Target: GNAT family N-acetyltransferase from Serratia

Target sequence: MGNNTPTDGEQNLHHQAVQQTLEDMNIVLVESGLFINLLTEQDRRWQKGRKNGHTLNWRSLLKFYDNAQLEPGNFAFVFRWIAAPLTRAGFCLCYYHRLGNVIELVALESFAGREVKHPLSGKMLQHCLHALYFYGVNLRAQGLISETLPNILISNALNDRLLSFYTRQASFIVIPGTMNCKTDFIALRKNIRHLKKMQG

Starting nanobody, numbered sequentially along the chain: QLQLVESGGGLVQPGGSLRLSCEASGFTSSDSTDYWYRQAPGKQRELVAFIFAGGDAYYADSVKGRFTISRDNAKNTVYLQMNSLRPEDTAIYYCAKRVWNGNDLNRYWGKGTPVTVSS

This is the structural model for those sequences.
Amino acid sequence: MGNNTPTDGEQNLHHQAVQQTLEDMNIVLVESGLFINLLTEQDRRWQKGRKNGHTLNWRSLLKFYDNAQLEPGNFAFVFRWIAAPLTRAGFCLCYYHRLGNVIELVALESFAGREVKHPLSGKMLQHCLHALYFYGVNLRAQGLISETLPNILISNALNDRLLSFYTRQASFIVIPGTMNCKTDFIALRKNIRHLKKMQG
Amino acid sequence: QLQLVESGGGLVQPGGSLRLSCEASGFTSSDSTDYWYRQAPGKQRELVAFIFAGGDAYYADSVKGRFTISRDNAKNTVYLQMNSLRPEDTAIYYCAKRVWNGNDLNRYWGKGTPVTVSS
Repeated sequence: MGNNTPTDGEQNLHHQAVQQTLEDMNIVLVESGLFINLLTEQDRRWQKGRKNGHTLNWRSLLKFYDNAQLEPGNFAFVFRWIAAPLTRAGFCLCYYHRLGNVIELVALESFAGREVKHPLSGKMLQHCLHALYFYGVNLRAQGLISETLPNILISNALNDRLLSFYTRQASFIVIPGTMNCKTDFIALRKNIRHLKKMQG
Repeated sequence: QLQLVESGGGLVQPGGSLRLSCEASGFTSSDSTDYWYRQAPGKQRELVAFIFAGGDAYYADSVKGRFTISRDNAKNTVYLQMNSLRPEDTAIYYCAKRVWNGNDLNRYWGKGTPVTVSS
């Protein structure tokens, strides 16, 4: 009985799903001048040099999820600029909960500085949602999930402006009494198509 | 003093019921994910059930339909109602809480409460 700990074969299939997701996203991201790859140890160490003191503690977050024997399936990546590939544009951490068939967006941080008009740099969240879409498709393609595509949960939306963005622009539903919001995979797919049409 | 204290474990006959409680103290975050794990002798600790802040709850296949996780935010307490208990449910049960403390995400563990199901 597959109780919560992934087998070695399941960890390998998850790794394949992650690699395919990187490839899929990198085709899409070319138009935005971006690409992604997995966080390296250098990326983890880089976070400690941030000055403003209010950045997320990515070392702590990633260490929490590195013990995935109890909670399978994490996917952490960095956005980089094609024109300046050593420059980090943002980090994203998501996590697949097998027991709930839920992909959770645990944390997202843009390193583009504070933009008054668009606190998330306008497109960073859209790209993260697109990556979650491919991740769900690829988890299913590798046989790690059944016929039902996963729901999407955003935990800790941070503030009302971000929560409002999720509900208006991405069709998420606020979970009453929390800063969490959720959507299903069909709604996510429609949002990806809608967001692509608004490019221009 | 961030602390999780389990209670409600004990000896019960097969087919019986127990309700475990996990009382949290010292936590200031309003958003958490709460978990019940168990560890049988000689086995790895396994996730039994968990509940997101908004109340969506999920269960391992081995307990689905028999166990119910719930939360009372007014009492800062998470429960595991265990019905139709079987000898295979014998284990030490641990609660855990995942919570944001500022920019950090932390997991806290209780010390465990033993459950024995035998005739």

All structures and binding effects described here are computed predictions, and none is an experimental measurement.

## Round 1: F52S

Here F52S lowers predicted binding. In the starting nanobody, which remains the current lead, F52 in CDR2 rests against H97 and L153 on the target's strands. The serine variant cannot be placed reliably, but so small and polar a side chain would probably leave this patch uncovered.

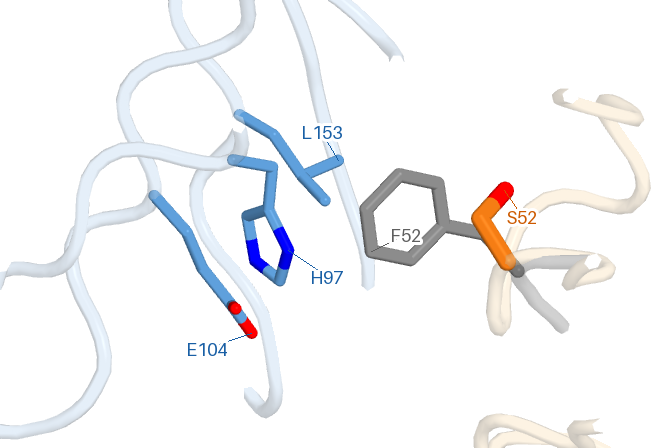
F52S laid onto the earlier design's pose, with the old side chain in gray, the new one in orange and target H97, E104 and L153 in blue. In every panel, a dashed line is a polar contact in that particular model; the description keeps to bonds found in a majority of the models.

## Round 2: Y58W

The binder bearing Y58W is predicted to stick to the target less well than the current lead. Y58 in CDR2 lies against target L99, G100 and V102. No dependable binding mode emerges with tryptophan, whose double ring may be too bulky for this spot.

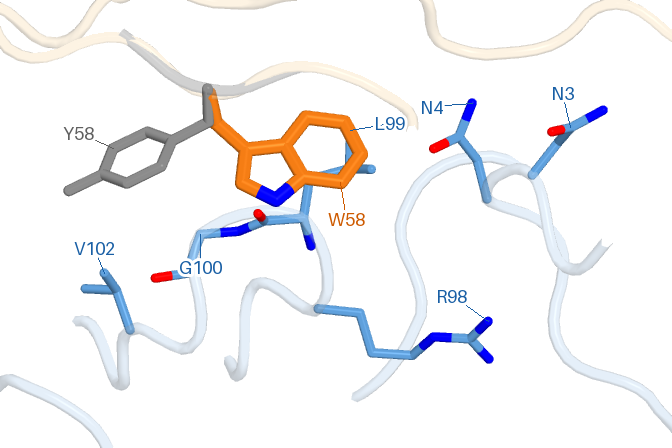
Y58W laid onto the earlier design's pose, with target L99, G100 and V102.

## Round 3: G54K/Y59I

The predicted effect of G54K/Y59I on binding is unfavorable. Both CDR2 residues sit at the margin of the interface, G54 grazing target I175 and T178, and Y59 grazing target L99. The variant's placement is uncertain, and neither substitution can be blamed alone.

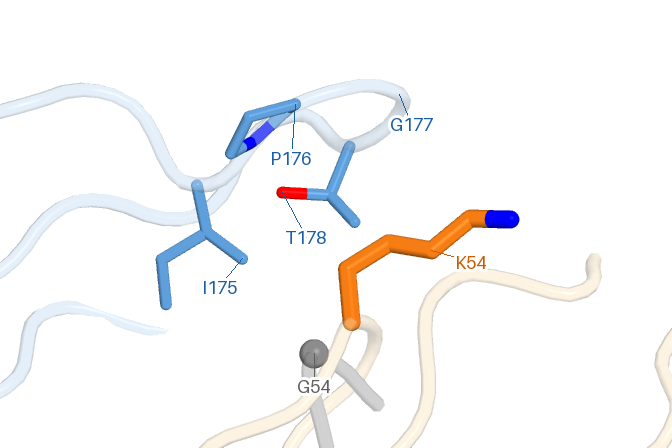
G54K beside target I175, P176, G177 and T178.

## Round 4: A53T/R107M

Under A53T/R107M, interaction with the target is expected to be disfavored. A53 in CDR2 meets target T178, while R107 in CDR3 leans on F64 in a target helix. A branched threonine might crowd the first site, or the arginine's charge might be missed, but there is no trustworthy complex to help separate these ideas.

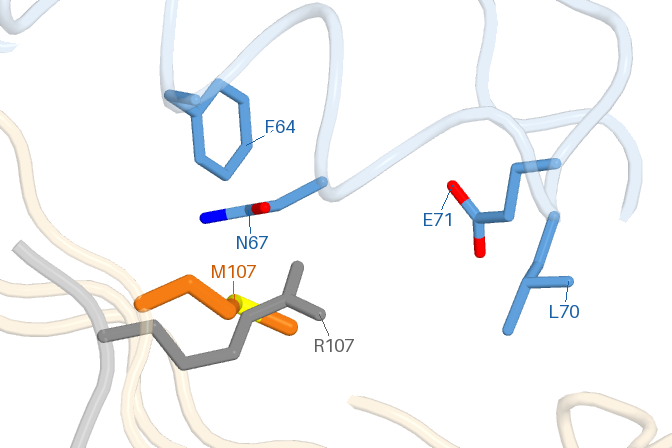
R107M with target F64, N67, L70 and E71.

## Round 5: T33N

One would expect the T33N variant to bind more weakly than the current lead. T33 in CDR1 has no consistent target contact, and the asparagine variant settles into no clear pose. The contacts do not explain this loss.

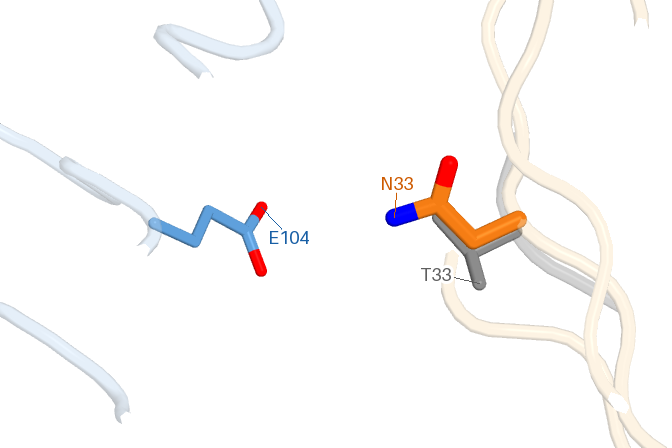
T33N with target E104.

## Round 6: R98H/N103L

Here R98H/N103L reduces computed binding. In CDR3, R98 forms a salt bridge with target E104, hydrogen-bonds to target Y65 and touches target F64. Binder N103 lies along target T55 and L56 and hydrogen-bonds to the backbone of that loop at T55 and N57.

The new contacts are unresolved. Histidine is shorter than arginine and mostly neutral, and leucine's side chain cannot hydrogen-bond, so either could be responsible.

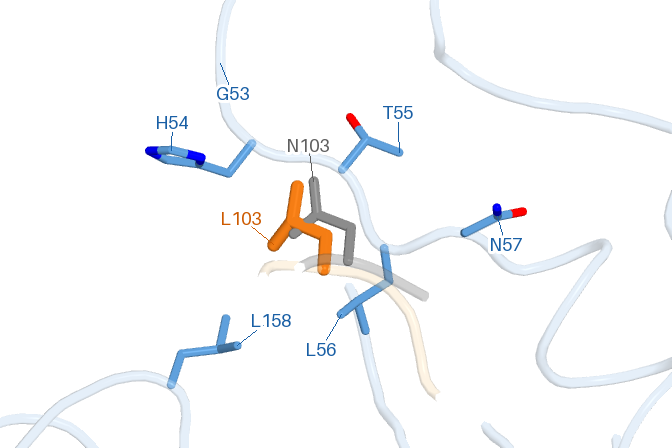
N103L beside the target loop from G53 to N57.

## Round 7: F52L

The binder bearing F52L is predicted to hold the target less well than the current lead. Leucine keeps the position hydrophobic, yet gives no reliable pose. Together with F52S, this suggests that target H97 and L153 suit a broad aromatic face.

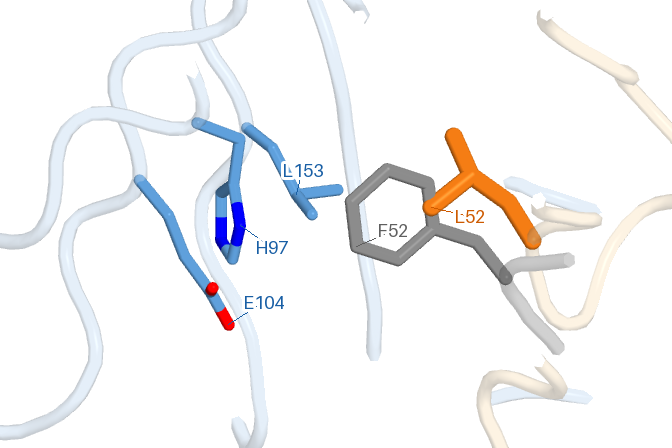
F52L with target H97, E104 and L153.

## Round 8: Y58L/N103D

For binding to the target, Y58L/N103D is modelled as unfavorable. Leucine removes the ring that meets target L99, G100 and V102. Aspartate keeps asparagine's shape, but its charged side chain cannot donate a hydrogen bond to the backbone of target T55. Either change could matter, and the variant's bound position is unclear.

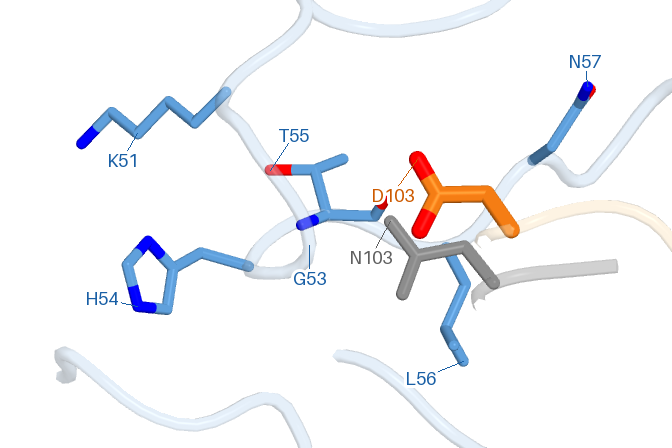
N103D with target K51 and the loop from G53 to N57.

## Round 9: W100V/N103H

With W100V/N103H, the interaction is predicted to be disfavored. W100 in CDR3 spans target L56, L61 and N156, a reach that valine is unlikely to match. Histidine also replaces the amide that bonds to target T55. No convincing complex is obtained, and the starting nanobody is still the current lead.

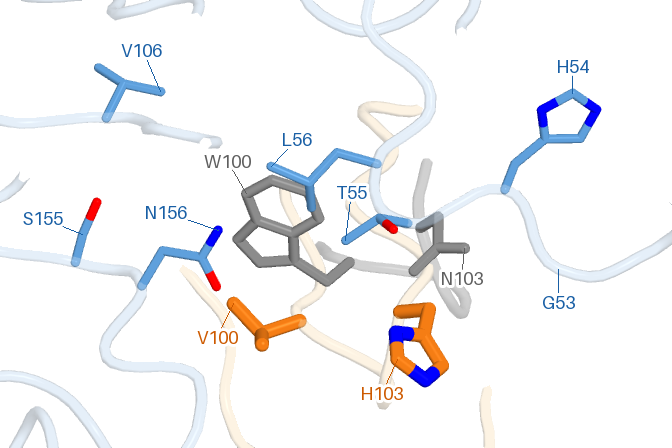
W100V/N103H with target residues including T55, L56, V106 and N156.

## Round 10: D31H

One would expect the D31H variant to bind more tightly than the current lead, and it is carried forward. D31 in CDR1 touches target T178 and hydrogen-bonds to the backbone of target M179, whereas H31 only brushes target N156 and M179. These lighter contacts do not account for the gain. One possibility is that removing a negative charge makes it cheaper to shed water beside this loop.

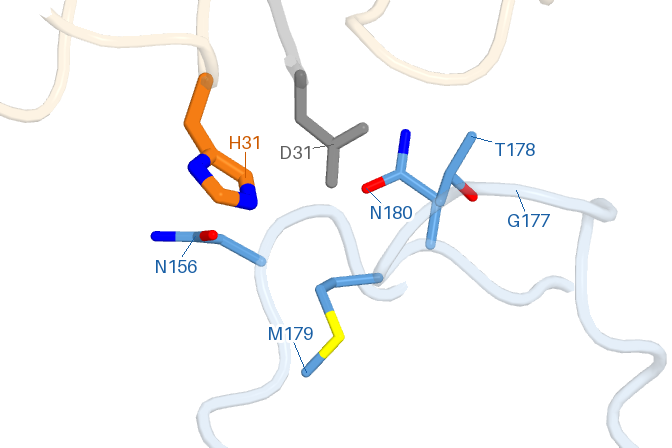
D31H with target N156, T178 and M179.

## Round 11: Y35W

Here Y35W sharply lowers predicted binding. Y35 in CDR1 only just reaches target F64, and the tryptophan variant has no well-defined pose. So light a contact hardly explains the loss, though the larger ring may disturb neighboring binder residues.

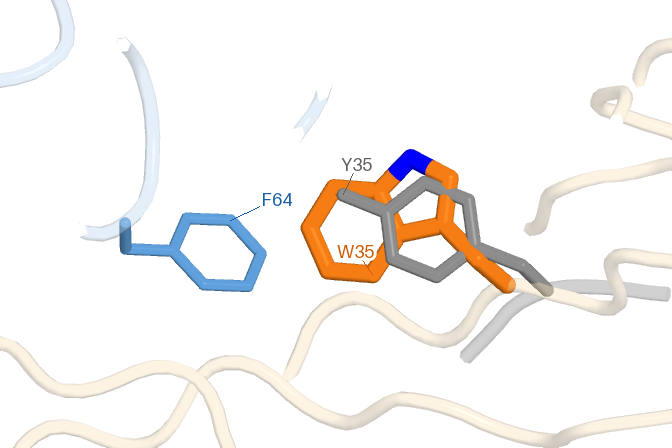
Y35W with target F64.

## Round 12: Y58H/W100R

The binder bearing Y58H/W100R is predicted to stick far better than the current lead, and both substitutions are carried forward. H58 keeps tyrosine's contacts with target L99 and G100 but gives up target V102, which binder F52 now reaches. R100 leaves target L56 and L61, staying against target N156 and adding a hydrogen bond to its backbone.

Elsewhere, the salt bridge from binder D56 to target K182 disappears, so it seems dispensable. This round alone cannot assign the gain to either substitution.

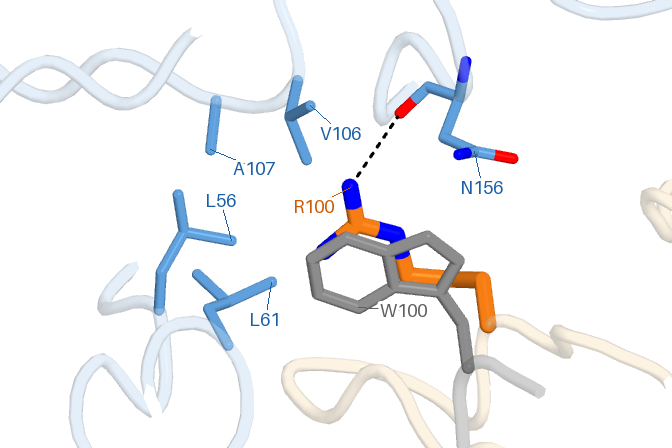
W100R with target L56, L61 and N156.

## Round 13: F50N/G54I

The computed effect of F50N/G54I is strongly unfavorable. F50 in CDR2 covers target H97 and L99, a role for which polar asparagine seems poorly suited. Isoleucine adds bulk where glycine skims target I175 and T178. The variant cannot be positioned with confidence, and the two effects are confounded.

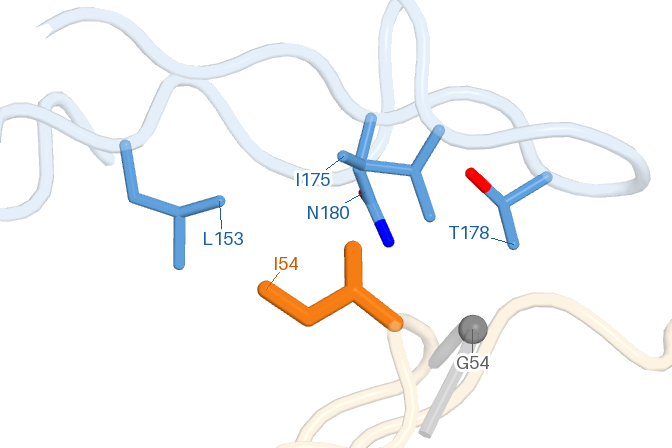
G54I with target L153, I175, T178 and N180.

## Round 14: G54I

Under G54I alone, interaction with the target is expected to be heavily disfavored. Again there is no reliable pose. Isoleucine may not fit beside target I175 and T178, or CDR2 may need a backbone shape that glycine adopts most easily. Since this substitution suffices for a large loss, round 13 says little about F50N.

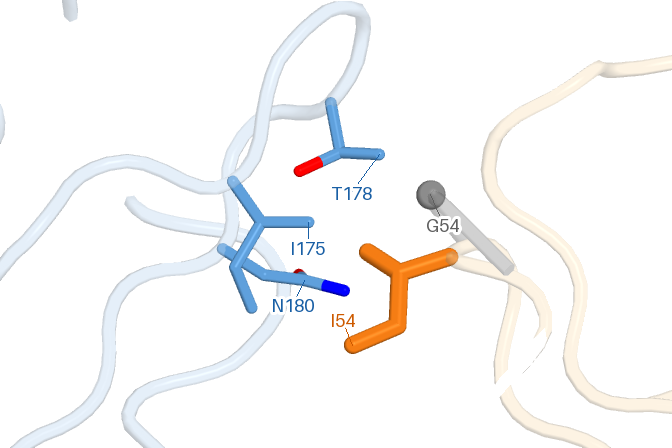
G54I with target I175, T178 and N180.

## Round 15: R100W

One would expect the R100W variant to bind more tightly than the current lead, which it replaces. The restored tryptophan trades the backbone hydrogen bond to target N156 for packing across target L56, L61 and N156, and binder L105 gains contact with target F64. Covering the two leucines appears to be worth more than that bond.

This design differs from the round 10 lead only by Y58H, so the gain in round 12 traces to the histidine. Its smaller ring may let CDR2 seat more comfortably against the target.

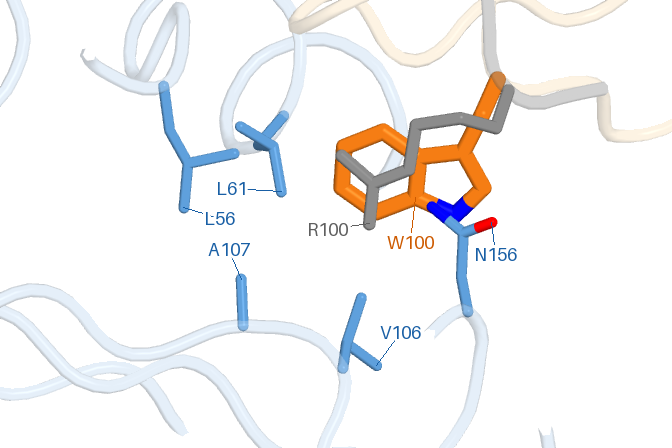
R100W with target L56, L61 and N156.

## Round 16: N103H

Here N103H greatly reduces modelled binding. In the current lead, N103 hydrogen-bonds to the backbone of target G53 and T55 and nestles against target T55 and L56. Histidine keeps the G53 bond and the main-chain bond to target N57, but loses the rest, suggesting that the compact amide fits this loop closely.

Further away, binder D61 loses contact with target G2, and binder R107 loses its salt bridge to target E71.

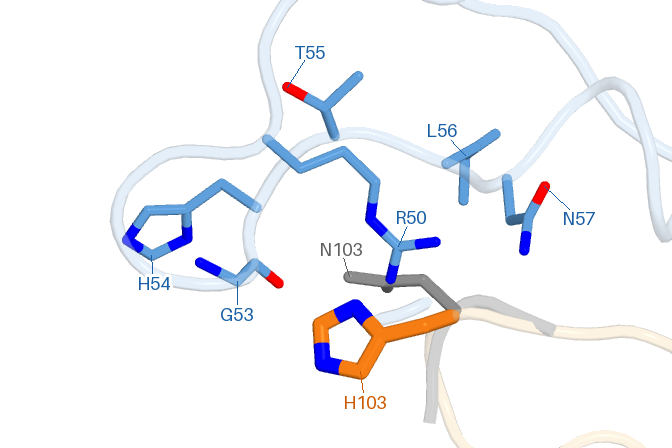
N103H with target R50 and the loop from G53 to N57.

## Round 17: G54A

The binder bearing G54A is predicted to stick far less well than the current lead. Adding just a methyl group near target I175 and T178 leaves the binding mode undetermined. Alanine, isoleucine and lysine (the last in a pair) all accompany losses, consistent with a need for glycine's small size or backbone freedom.

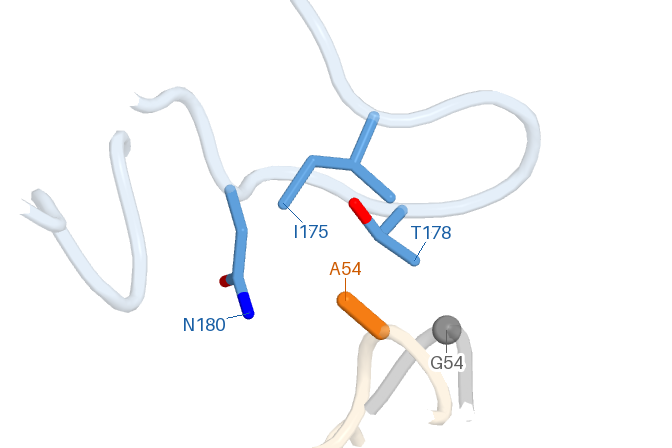
G54A with target I175, T178 and N180.

## Round 18: D104T/R107F

For this target, D104T/R107F is predicted to be very unfavorable. In CDR3, T104 keeps aspartate's hydrogen bond to target N57 but not its packing there. F107 still lies against target F64, but lacks arginine's hydrogen bond to that residue's backbone and its salt bridge and packing with target E71.

Binder H58, D61 and W109 also lose contact with target L99, G2 and L70, respectively. The missing charge pair is a plausible cause, although neither substitution is tested alone.

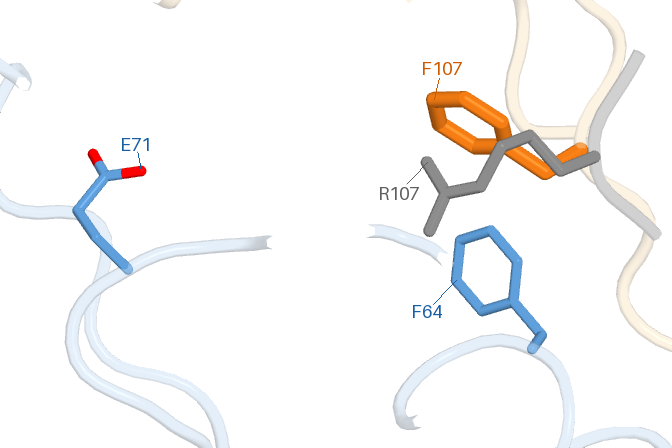
R107F with target F64 and E71.

## Final design

The best design in the series is the round 15 lead. It carries D31H/Y58H and is predicted to bind far better than the starting nanobody, through a confidently modelled interface.

Final sequence: QLQLVESGGGLVQPGGSLRLSCEASGFTSSHSTDYWYRQAPGKQRELVAFIFAGGDAHYADSVKGRFTISRDNAKNTVYLQMNSLRPEDTAIYYCAKRVWNGNDLNRYWGKGTPVTVSS

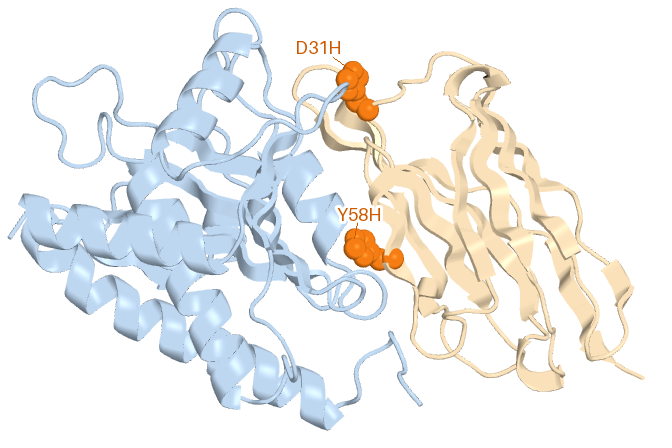
The final complex, with the target in pale blue, the binder in pale orange and the side chains changed by D31H/Y58H as orange spheres.

## What the target favors

In CDR2, the predictions favor aromatic rings at F50 and F52 over the target surface formed by H97, L99, V102 and L153, along with glycine at binder position 54. Histidine is preferred to tyrosine or tryptophan at position 58, and to aspartate at position 31 in CDR1.

In CDR3, they favor hydrophobic cover from W100 and L105 around target L56, L61 and F64, and the amide of N103 against the target loop's backbone. The best model also pairs binder R98 with target E104, binder R107 with target E71 and binder D104 with target N57, though these positions are only changed alongside others. Framework residues Y37, R45 and W109 gather around target L70, and binder L47 meets target N4 and L99, all untested by substitution.

The predictions argue against adding a side chain at binder position 54, placing tryptophan at 35 or 58, removing the ring at 52, or introducing asparagine at 33 or histidine at 103.